# Minibinder swaps against a TACK group RNA 2',3'-cyclic phosphodiesterase

Target sequence: MSRESLIRCFIAIDVDDPLIVSKLVEVQRGLQTQGSKLKLVEPENLHLTLFFLGEQPPSVVERVKGVLSELSFSPFTLKLKGIGAFPSIDRPRVIWVGISEGFEHVREIYSHLRPKLLSIPLRLESESRFEPHVTLARVKFSGYALRKTLSSLREVEIGFQEVKSIRLKKSTLTPRGPIYETIYEARCEGEA

Starting binder (63 residues): MAKLTPEERKEAVRLIRLYQKWWEEGDPGAMSMSDLRRLAELLKKHGDDPLTDAAMSRFLRSQ

Here is the predicted structure of the unmutated complex.
């Protein structure tokens, strides 16, 4: 007897430009300070999530691929700038890098995909709650040194990430954290 | 006296469990910034201010 395997998946823009990744890794190293406990996002896992879909049967995943196969968009650029924290830099639980330019393109793609995804039996978060960001670390507890470091990084310039693909990612959990695989890729128009 | 409605208490329990899963697994968007903000609001309304393991444990024990 076999059991149906669920696929834990999400739709994302990968942050994979080597120069951008290198700078974000430097930021991440600086966050590891005395008196704090963090889990860093692995360099190969850096991304901006559009939709977290959770665990889905393969039939639903194929319908999601269908929606993405119809997506058409022009390539664009995201400017990554500033390190922030939620709820605040004084009480950090999530540490992220901000998007200072190009967000309007992300929102356009999000708004285009969302109604199409709702035609699939998926539960999606309310559109008003969409807050795109690139997570760098999760924080268990923080000390003074971490909070001081975050204050110093509020305006740091990271650089420009070109966006040429919207990807469906599969997440496999391991003791060392999630491993992501691209299981579908919607490429921009005019890719040379 | 509890300050949360029954619906709010159920929402808070769900969000605490989601937070704990998210911390362990690290999946992107499994717990959004909006979810974290909502959980912080519910914990504060209940009488806990910081979004901490201790605050979440206190809440669960009070249910």
């Amino acid at each position: 007897m076999s059991r149906e395997s669920l696929i834990r998946c999400f739709i994302a823009i990968d942050v994979d430009d080597p120069l951008i990744v290198s700078k974000l890794v430097e930021v991440q190293r600086g966050l590891q300070t005395q008196g704090s406990k963090l889990k860093l996002v692995e360099p190969e896992n850096l991304h901006l999530t559009l939709f977290f879909l959770g665990e889905q049967p393969p039939s639903v995943v194929e319908r999601v691929k269908g929606v993405l196969s119809e997506l058409s968009f022009s390539p664009f650029t995201l400017k990554l700038k500033g390190i922030g924290a939620f709820p605040s830099i004084d009480r950090p639980r999530v540490i992220w890098v901000g998007i200072s330019e190009g967000f309007e393109h992300v929102r356009e793609i999000y708004s285009h995909l969302r109604p199409k995804l709702l035609s699939i039996p998926l539960r999606l978060e309310s559109e008003s709650r969409f807050e795109p960001h690139v997570t760098l670390a999760r924080v268990k507890f923080s000390g003074y040194a971490l909070r001081k470091t975050l204050s110093s990084l509020r305006e740091v310039e990271i650089g420009f990430q070109e966006v040429k693909s919207i990807r469906l990612k599969k997440s496999t959990l391991t003791p060392r954290g999630p491993i992501y695989e691209t299981i579908y890729e919607a490429r921009c128009e005019g890719e040379a | 006296m509890a300050k949360l409605t029954p619906e709010e208490r159920k929402e808070a329990v769900r969000l605490i469990r989601l937070y704990q899963k998210w911390w362990e697994e690290g999946d992107p968007g499994a717990m959004s910034m909006s979810d974290l903000r909502r959980l912080a609001e519910l914990l504060k309304k209940h009488g806990d201010d910081p979004l901490t393991d201790a605050a979440m444990s206190r809440f669960l024990r009070s249910q």

The site on this RNA 2',3'-cyclic phosphodiesterase spans several strands and their neighboring loops. The target offers nonpolar surfaces (Phe10, Phe52, Phe86, Val94), positive side chains (Arg8, Arg91, Arg93, Arg138, Lys140) and a loop carrying negative ones (Glu125, Glu127, Glu131). The binder meets it with three helices and their connecting loops.

All structures and outcomes here are computed from predicted interfaces, not measured.

## Step 1: p.Tyr19Phe + p.Asp27Asn + p.Ser34Met

Binder Tyr19 grazes target Arg93, and Ser34 rests on target Arg129. Binder Asp27, in the first loop, forms a salt bridge with target Arg8, hydrogen-bonds to Ser171 and lies against Phe52. Predicted affinity is lower with these swaps.

Phe19 and Met34 add packing, but Asn27 keeps only target Phe52. Losing the negative charge beside Arg8 is a plausible cause, though it is not isolated here.

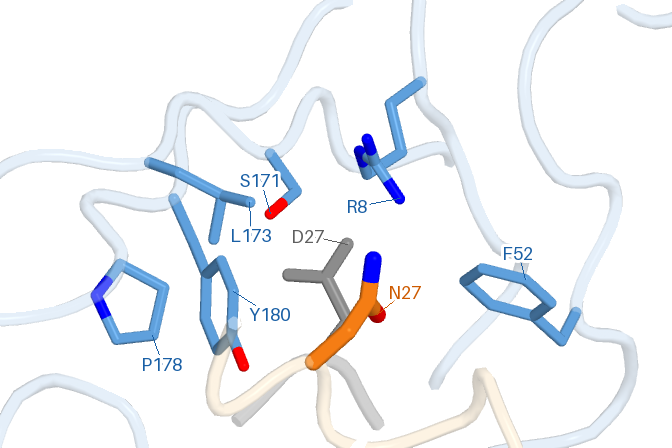
The p.Asp27Asn swap near target Arg8, Phe52 and Ser171, with the old side chain gray, the new one orange and target residues blue. Throughout, dashed lines are the polar contacts of just the one model drawn; the discussion ignores those that don't recur across predictions.

## Step 2: p.Trp23Gln

In helix 1, binder Trp23 lies against target Lys39, Arg138, Val139 and Lys140. Predicted affinity is essentially unchanged.

Gln23 gives up that packing but has backbone-mediated hydrogen bonds with target Arg138 and Val139, suggesting that polar contacts can replace the large ring.

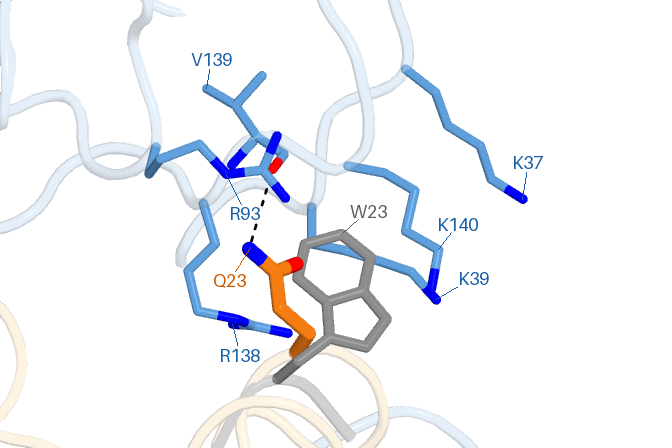
The p.Trp23Gln swap beside target Lys39, Arg138 and Val139.

## Step 3: p.Tyr19Arg + p.Glu24His + p.Ala30Pro

Binder Tyr19 brushes target Arg93, Glu24 pairs with target Lys39, and Ala30 sits on target Phe52. The calculation disfavors this combination.

Arg19 puts positive charge beside target Arg93, His24 loses the salt bridge, and Pro30 stays on target Phe52. Binder Asp27 also loses its bridge to target Arg8. Repulsion and broken charge pairs probably contribute.

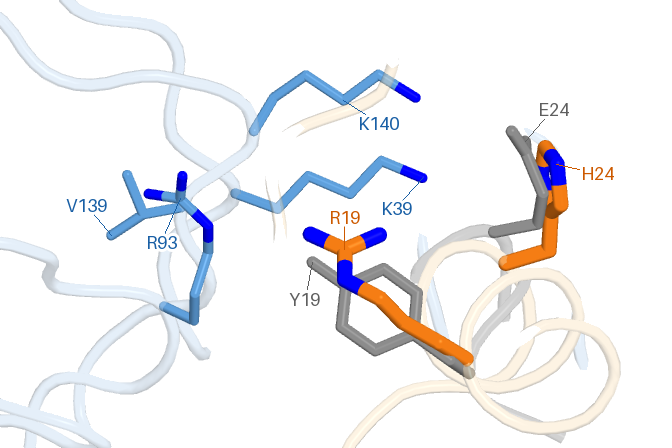
The p.Glu24His and p.Tyr19Arg swaps with target Lys39 and Arg93.

## Step 4: p.Ala30Leu + p.Asp35Ser + p.Leu36Gly

Binder Ala30 touches target Phe52. In helix 2, Asp35 sits near the like-charged target Glu125, and Leu36 covers target Phe86. These swaps are expected to hurt.

Leu30 retains its partner and Ser35 hydrogen-bonds to target Glu125, but Gly36 hardly reaches Phe86. Glycine removes hydrophobic contact and tends to destabilize helices, making it the likeliest cause.

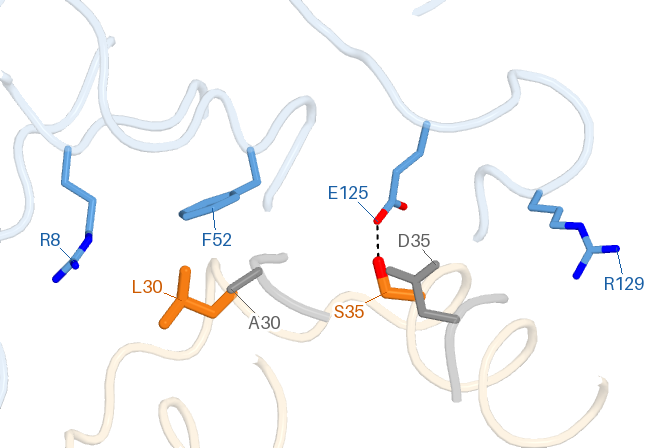
The p.Ala30Leu and p.Asp35Ser swaps with target Phe52 and Glu125.

## Step 5: p.Asp27Ile

This swap replaces the binder carboxylate that engages target Arg8 and Ser171. Predicted affinity falls.

The variant cannot be placed reliably on the target, so its contacts are unknown. Isoleucine's side chain can make neither polar interaction, which may explain the result.

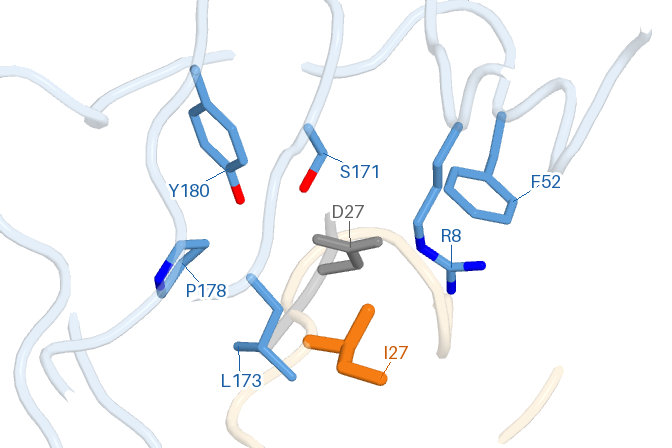
The p.Asp27Ile swap with target Arg8, Phe52 and Ser171.

## Step 6: p.Glu25Val

Binder Glu25, late in helix 1, bridges to target Arg8 and leans on Leu173. The calculation shows no real preference.

Val25 only skims target Leu173, Gly177 and Pro178. This salt bridge seems dispensable, perhaps because binder Asp27 still pairs with the same arginine.

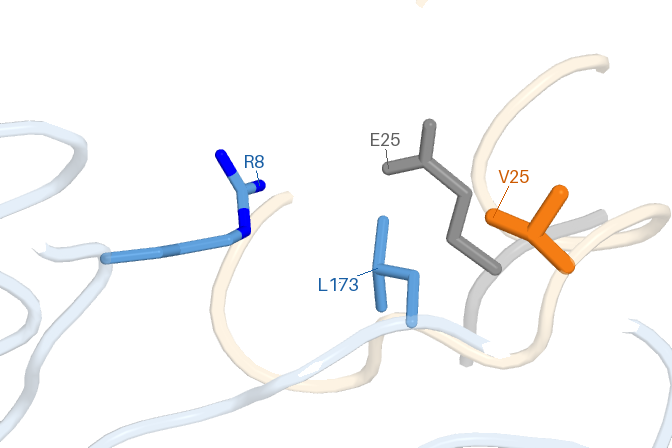
The p.Glu25Val swap beside target Arg8 and Leu173.

## Step 7: p.Trp22Asp + p.Gly29Asp + p.Ser32Leu + p.Arg37Lys

Binder Trp22 rests on target Val94 and Arg138, while Gly29 grazes target Thr49 and Phe52. Binder Ser32 hydrogen-bonds to target Glu125, and Arg37 contacts target Phe86 and Glu131. The set is disfavored by the calculation.

Asp29 gains hydrogen bonds to target His47 and Thr49, Leu32 trades its hydrogen bond for target Phe52, and Lys37 keeps both partners. Asp22 makes no lasting contact, so the lost aromatic packing may outweigh the gains.

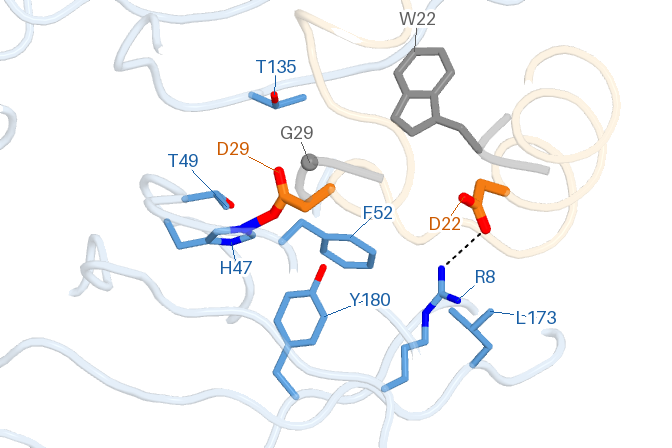
The p.Gly29Asp and p.Trp22Asp swaps, with target His47, Thr49 and Phe52.

## Step 8: p.Glu24Tyr + p.Leu51Ser + p.Asp53Ser

Binder Glu24 and Asp53 (helix 3) form salt bridges with target Lys39 and Lys140, respectively. Binder Leu51, in the second loop, holds target Arg93 through packing and a backbone hydrogen bond. Predicted affinity is far lower.

No dependable binding arrangement emerges. Removing two acids and a hydrophobic contact from a positively charged interface may be too much at once.

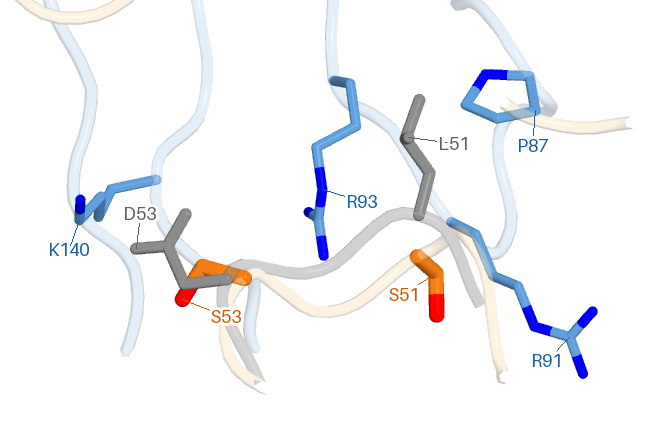
The p.Leu51Ser and p.Asp53Ser swaps, laid onto the earlier design's pose, with target Arg93 and Lys140.

## Step 9: p.Glu25Asp

This swap shortens the binder acid that touches target Arg8 and Leu173. Predicted affinity stays about level.

Asp25 keeps target Leu173 but loses the salt bridge. As with valine, that charge pair appears to matter little.

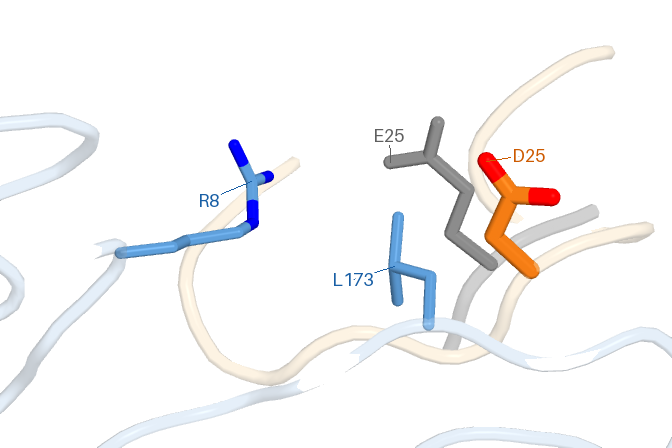
The p.Glu25Asp swap beside target Arg8 and Leu173.

## Step 10: p.Tyr19Trp + p.Gly26Trp + p.Ser34Lys

Binder Tyr19 skims target Arg93, loop residue Gly26 lightly touches target Arg138, Pro178 and Tyr180, and Ser34 meets target Arg129. The combination is expected to hurt.

Trp19 settles on target Arg93, Lys34 keeps its partner, and Trp26 spreads across target Lys39, Val41, Ala137, Arg138 and Pro178. Binder Glu24 loses its salt bridge, but step 2 tolerates that. The contacts do not explain the result, though the loop may need glycine's flexibility.

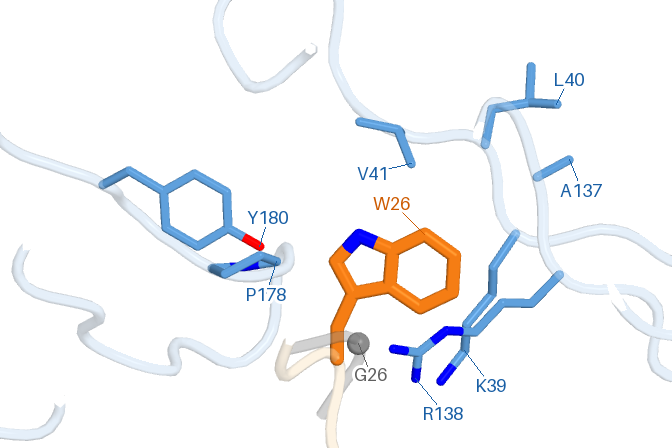
The p.Gly26Trp swap among target Lys39, Val41, Arg138 and Pro178.

## Step 11: p.Gly29Ala

Binder Gly29, in the first loop, scarcely reaches target Thr49 and Phe52. Predicted affinity is higher with alanine, and this variant replaces the starting design as the running best.

Ala29 sits against target Phe10, probably filling a small hydrophobic gap with its methyl group. Binder Trp23 and Glu24 let go of target Lys39, suggesting that this lysine is an optional partner.

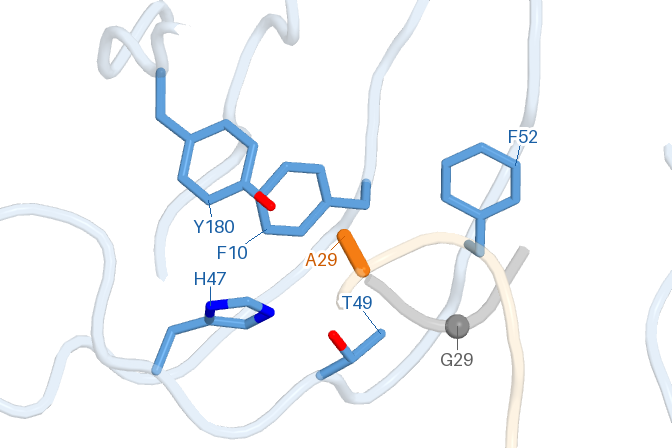
The p.Gly29Ala swap with target Phe10, Thr49 and Phe52.

## Step 12: p.Ala30Ile + p.Ser34Lys + p.Asp35Arg

Binder Ala30 touches target Phe52, Ser34 hydrogen-bonds to the backbone of target Arg129, and Asp35 lies near target Glu125. The calculation disfavors these swaps relative to the running best.

Ile30 moves to target Arg8, Lys34 reaches target Glu125 and Ser126, and Arg35 forms a salt bridge with Glu125. The binder's position shifts, possibly costing more than the new charge pair returns.

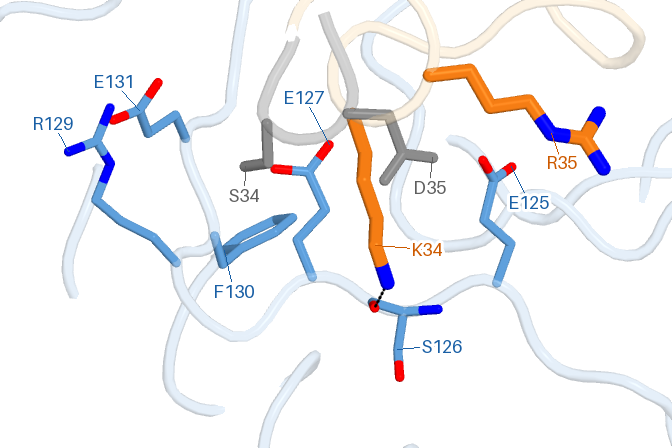
The p.Ser34Lys and p.Asp35Arg swaps beside target Glu125, Ser126 and Arg129.

## Step 13: p.Trp22Ala

Binder Trp22 extends from helix 1 onto target Val94 and Arg138. Predicted affinity drops.

Ala22 makes only glancing contact with Arg138. Together with step 7, this single swap suggests that the broad ring provides packing that small side chains cannot.

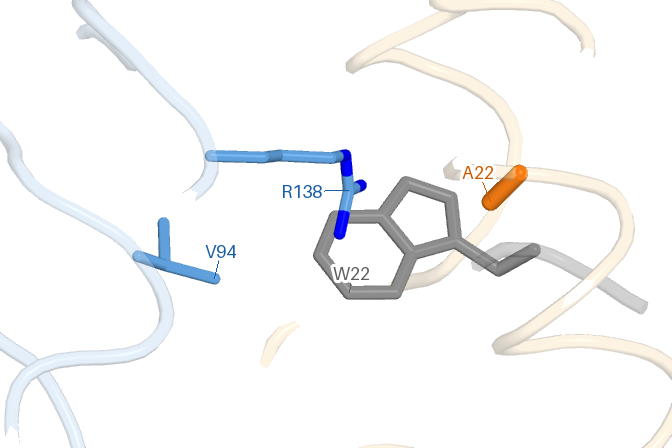
The p.Trp22Ala swap beside target Val94 and Arg138.

## Step 14: p.Trp23Gln + p.Pro28Ser + p.Asp35Gln

In the running best, Trp23 contacts target Arg93, Arg138 and Val139, Pro28 contacts target Val41, His47 and Thr135, and Asp35 faces target Glu125. The set is expected to help and joins Ala29 in the running best.

Gln23 makes backbone hydrogen bonds with target Arg138 and Lys140, Ser28 retains target Thr135, and Gln35 brushes target Glu125, which now pairs with binder Arg14. Relief of repulsion may contribute, although removing Asp35 does not rescue steps 4 or 12. No swap can take sole credit.

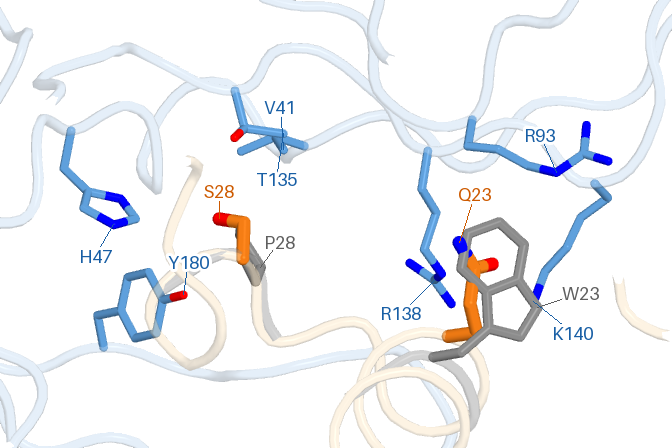
The p.Trp23Gln and p.Pro28Ser swaps with target Thr135, Arg138 and Lys140.

## Step 15: p.Tyr19Phe

Binder Tyr19, in helix 1, lightly touches target Arg93. Removing its hydroxyl leaves predicted affinity about the same, so the running best stands.

Phe19 lies against target Arg93, which also gains a salt bridge with binder Asp53. These additions apparently bring little net benefit.

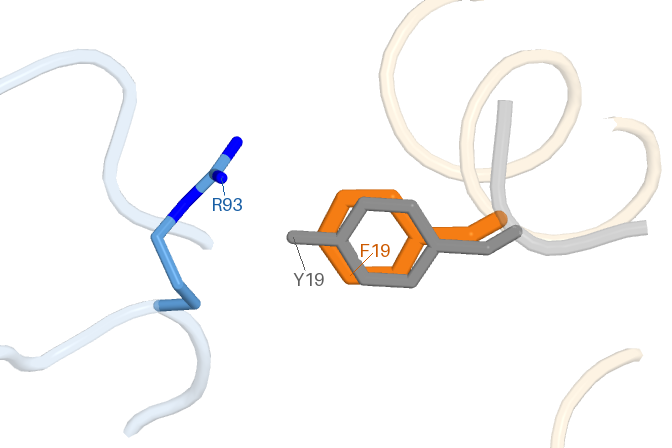
The p.Tyr19Phe swap beside target Arg93.

## Step 16: p.Ile16Ala + p.Tyr19Phe + p.Pro50Ser + p.Leu51Met

Binder Ile16 and Pro50 have no stable target contact, Tyr19 grazes target Arg93, and Leu51 rests on target Phe86, Pro87 and Arg93. The calculation favors this set, which becomes the running best.

Ala16 stays off the interface, Ser50 skims target Arg91, and Met51 covers target Phe86 and Pro87 while keeping the backbone bond to Arg93. That arginine also engages binder Phe19, Gln23 and Asp53, and binder Asp49 adds a backbone bond to target Arg91. Since Phe19 alone is neutral, the gain probably needs the other swaps, perhaps through a better-seated second loop.

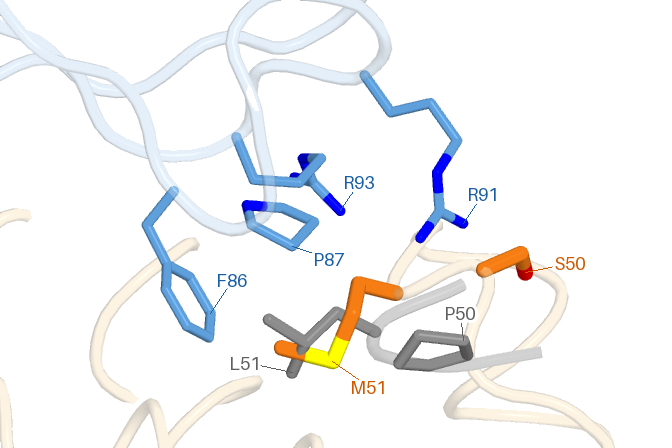
The p.Leu51Met and p.Pro50Ser swaps with target Phe86, Pro87, Arg91 and Arg93.

## The resulting design

The overall best carries p.Ile16Ala + p.Tyr19Phe + p.Trp23Gln + p.Pro28Ser + p.Gly29Ala + p.Asp35Gln + p.Pro50Ser + p.Leu51Met. Its predicted affinity is far higher than the starting design's, and its interface is modelled with confidence.

Final sequence: MAKLTPEERKEAVRLARLFQKWQEEGDSAAMSMSQLRRLAELLKKHGDDSMTDAAMSRFLRSQ

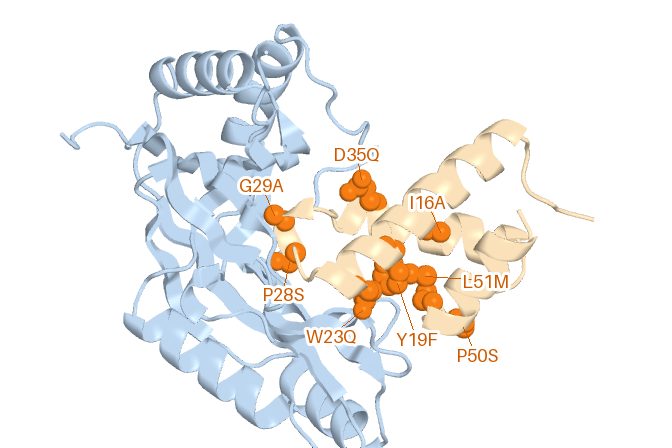
The final complex, with the target pale blue, the binder pale orange and side chains that differ from the start as orange spheres.

## What this target wants from a binder

Single swaps give the clearest guidance. The predictions favor a large aromatic at binder position 22 against target Val94 and Arg138, aspartate at 27 for target Arg8 and Ser171, and alanine at 29 against target Phe10.

Less directly, they favor hydrophobic side chains at binder positions 33, 36 and 51 around target Phe86, acids at 49 and 53 facing target Arg91, Arg93 and Lys140, and neutral glutamine at 35 beside target Glu125. Binder position 23 tolerates glutamine, and 25 accepts valine or aspartate.

The predictions argue against shrinking binder Trp22 or neutralizing Asp27. Combined swaps also caution against arginine at 19, tryptophan at 26, glycine at 36 and serines at both 51 and 53. Extra contacts alone do not ensure higher predicted affinity.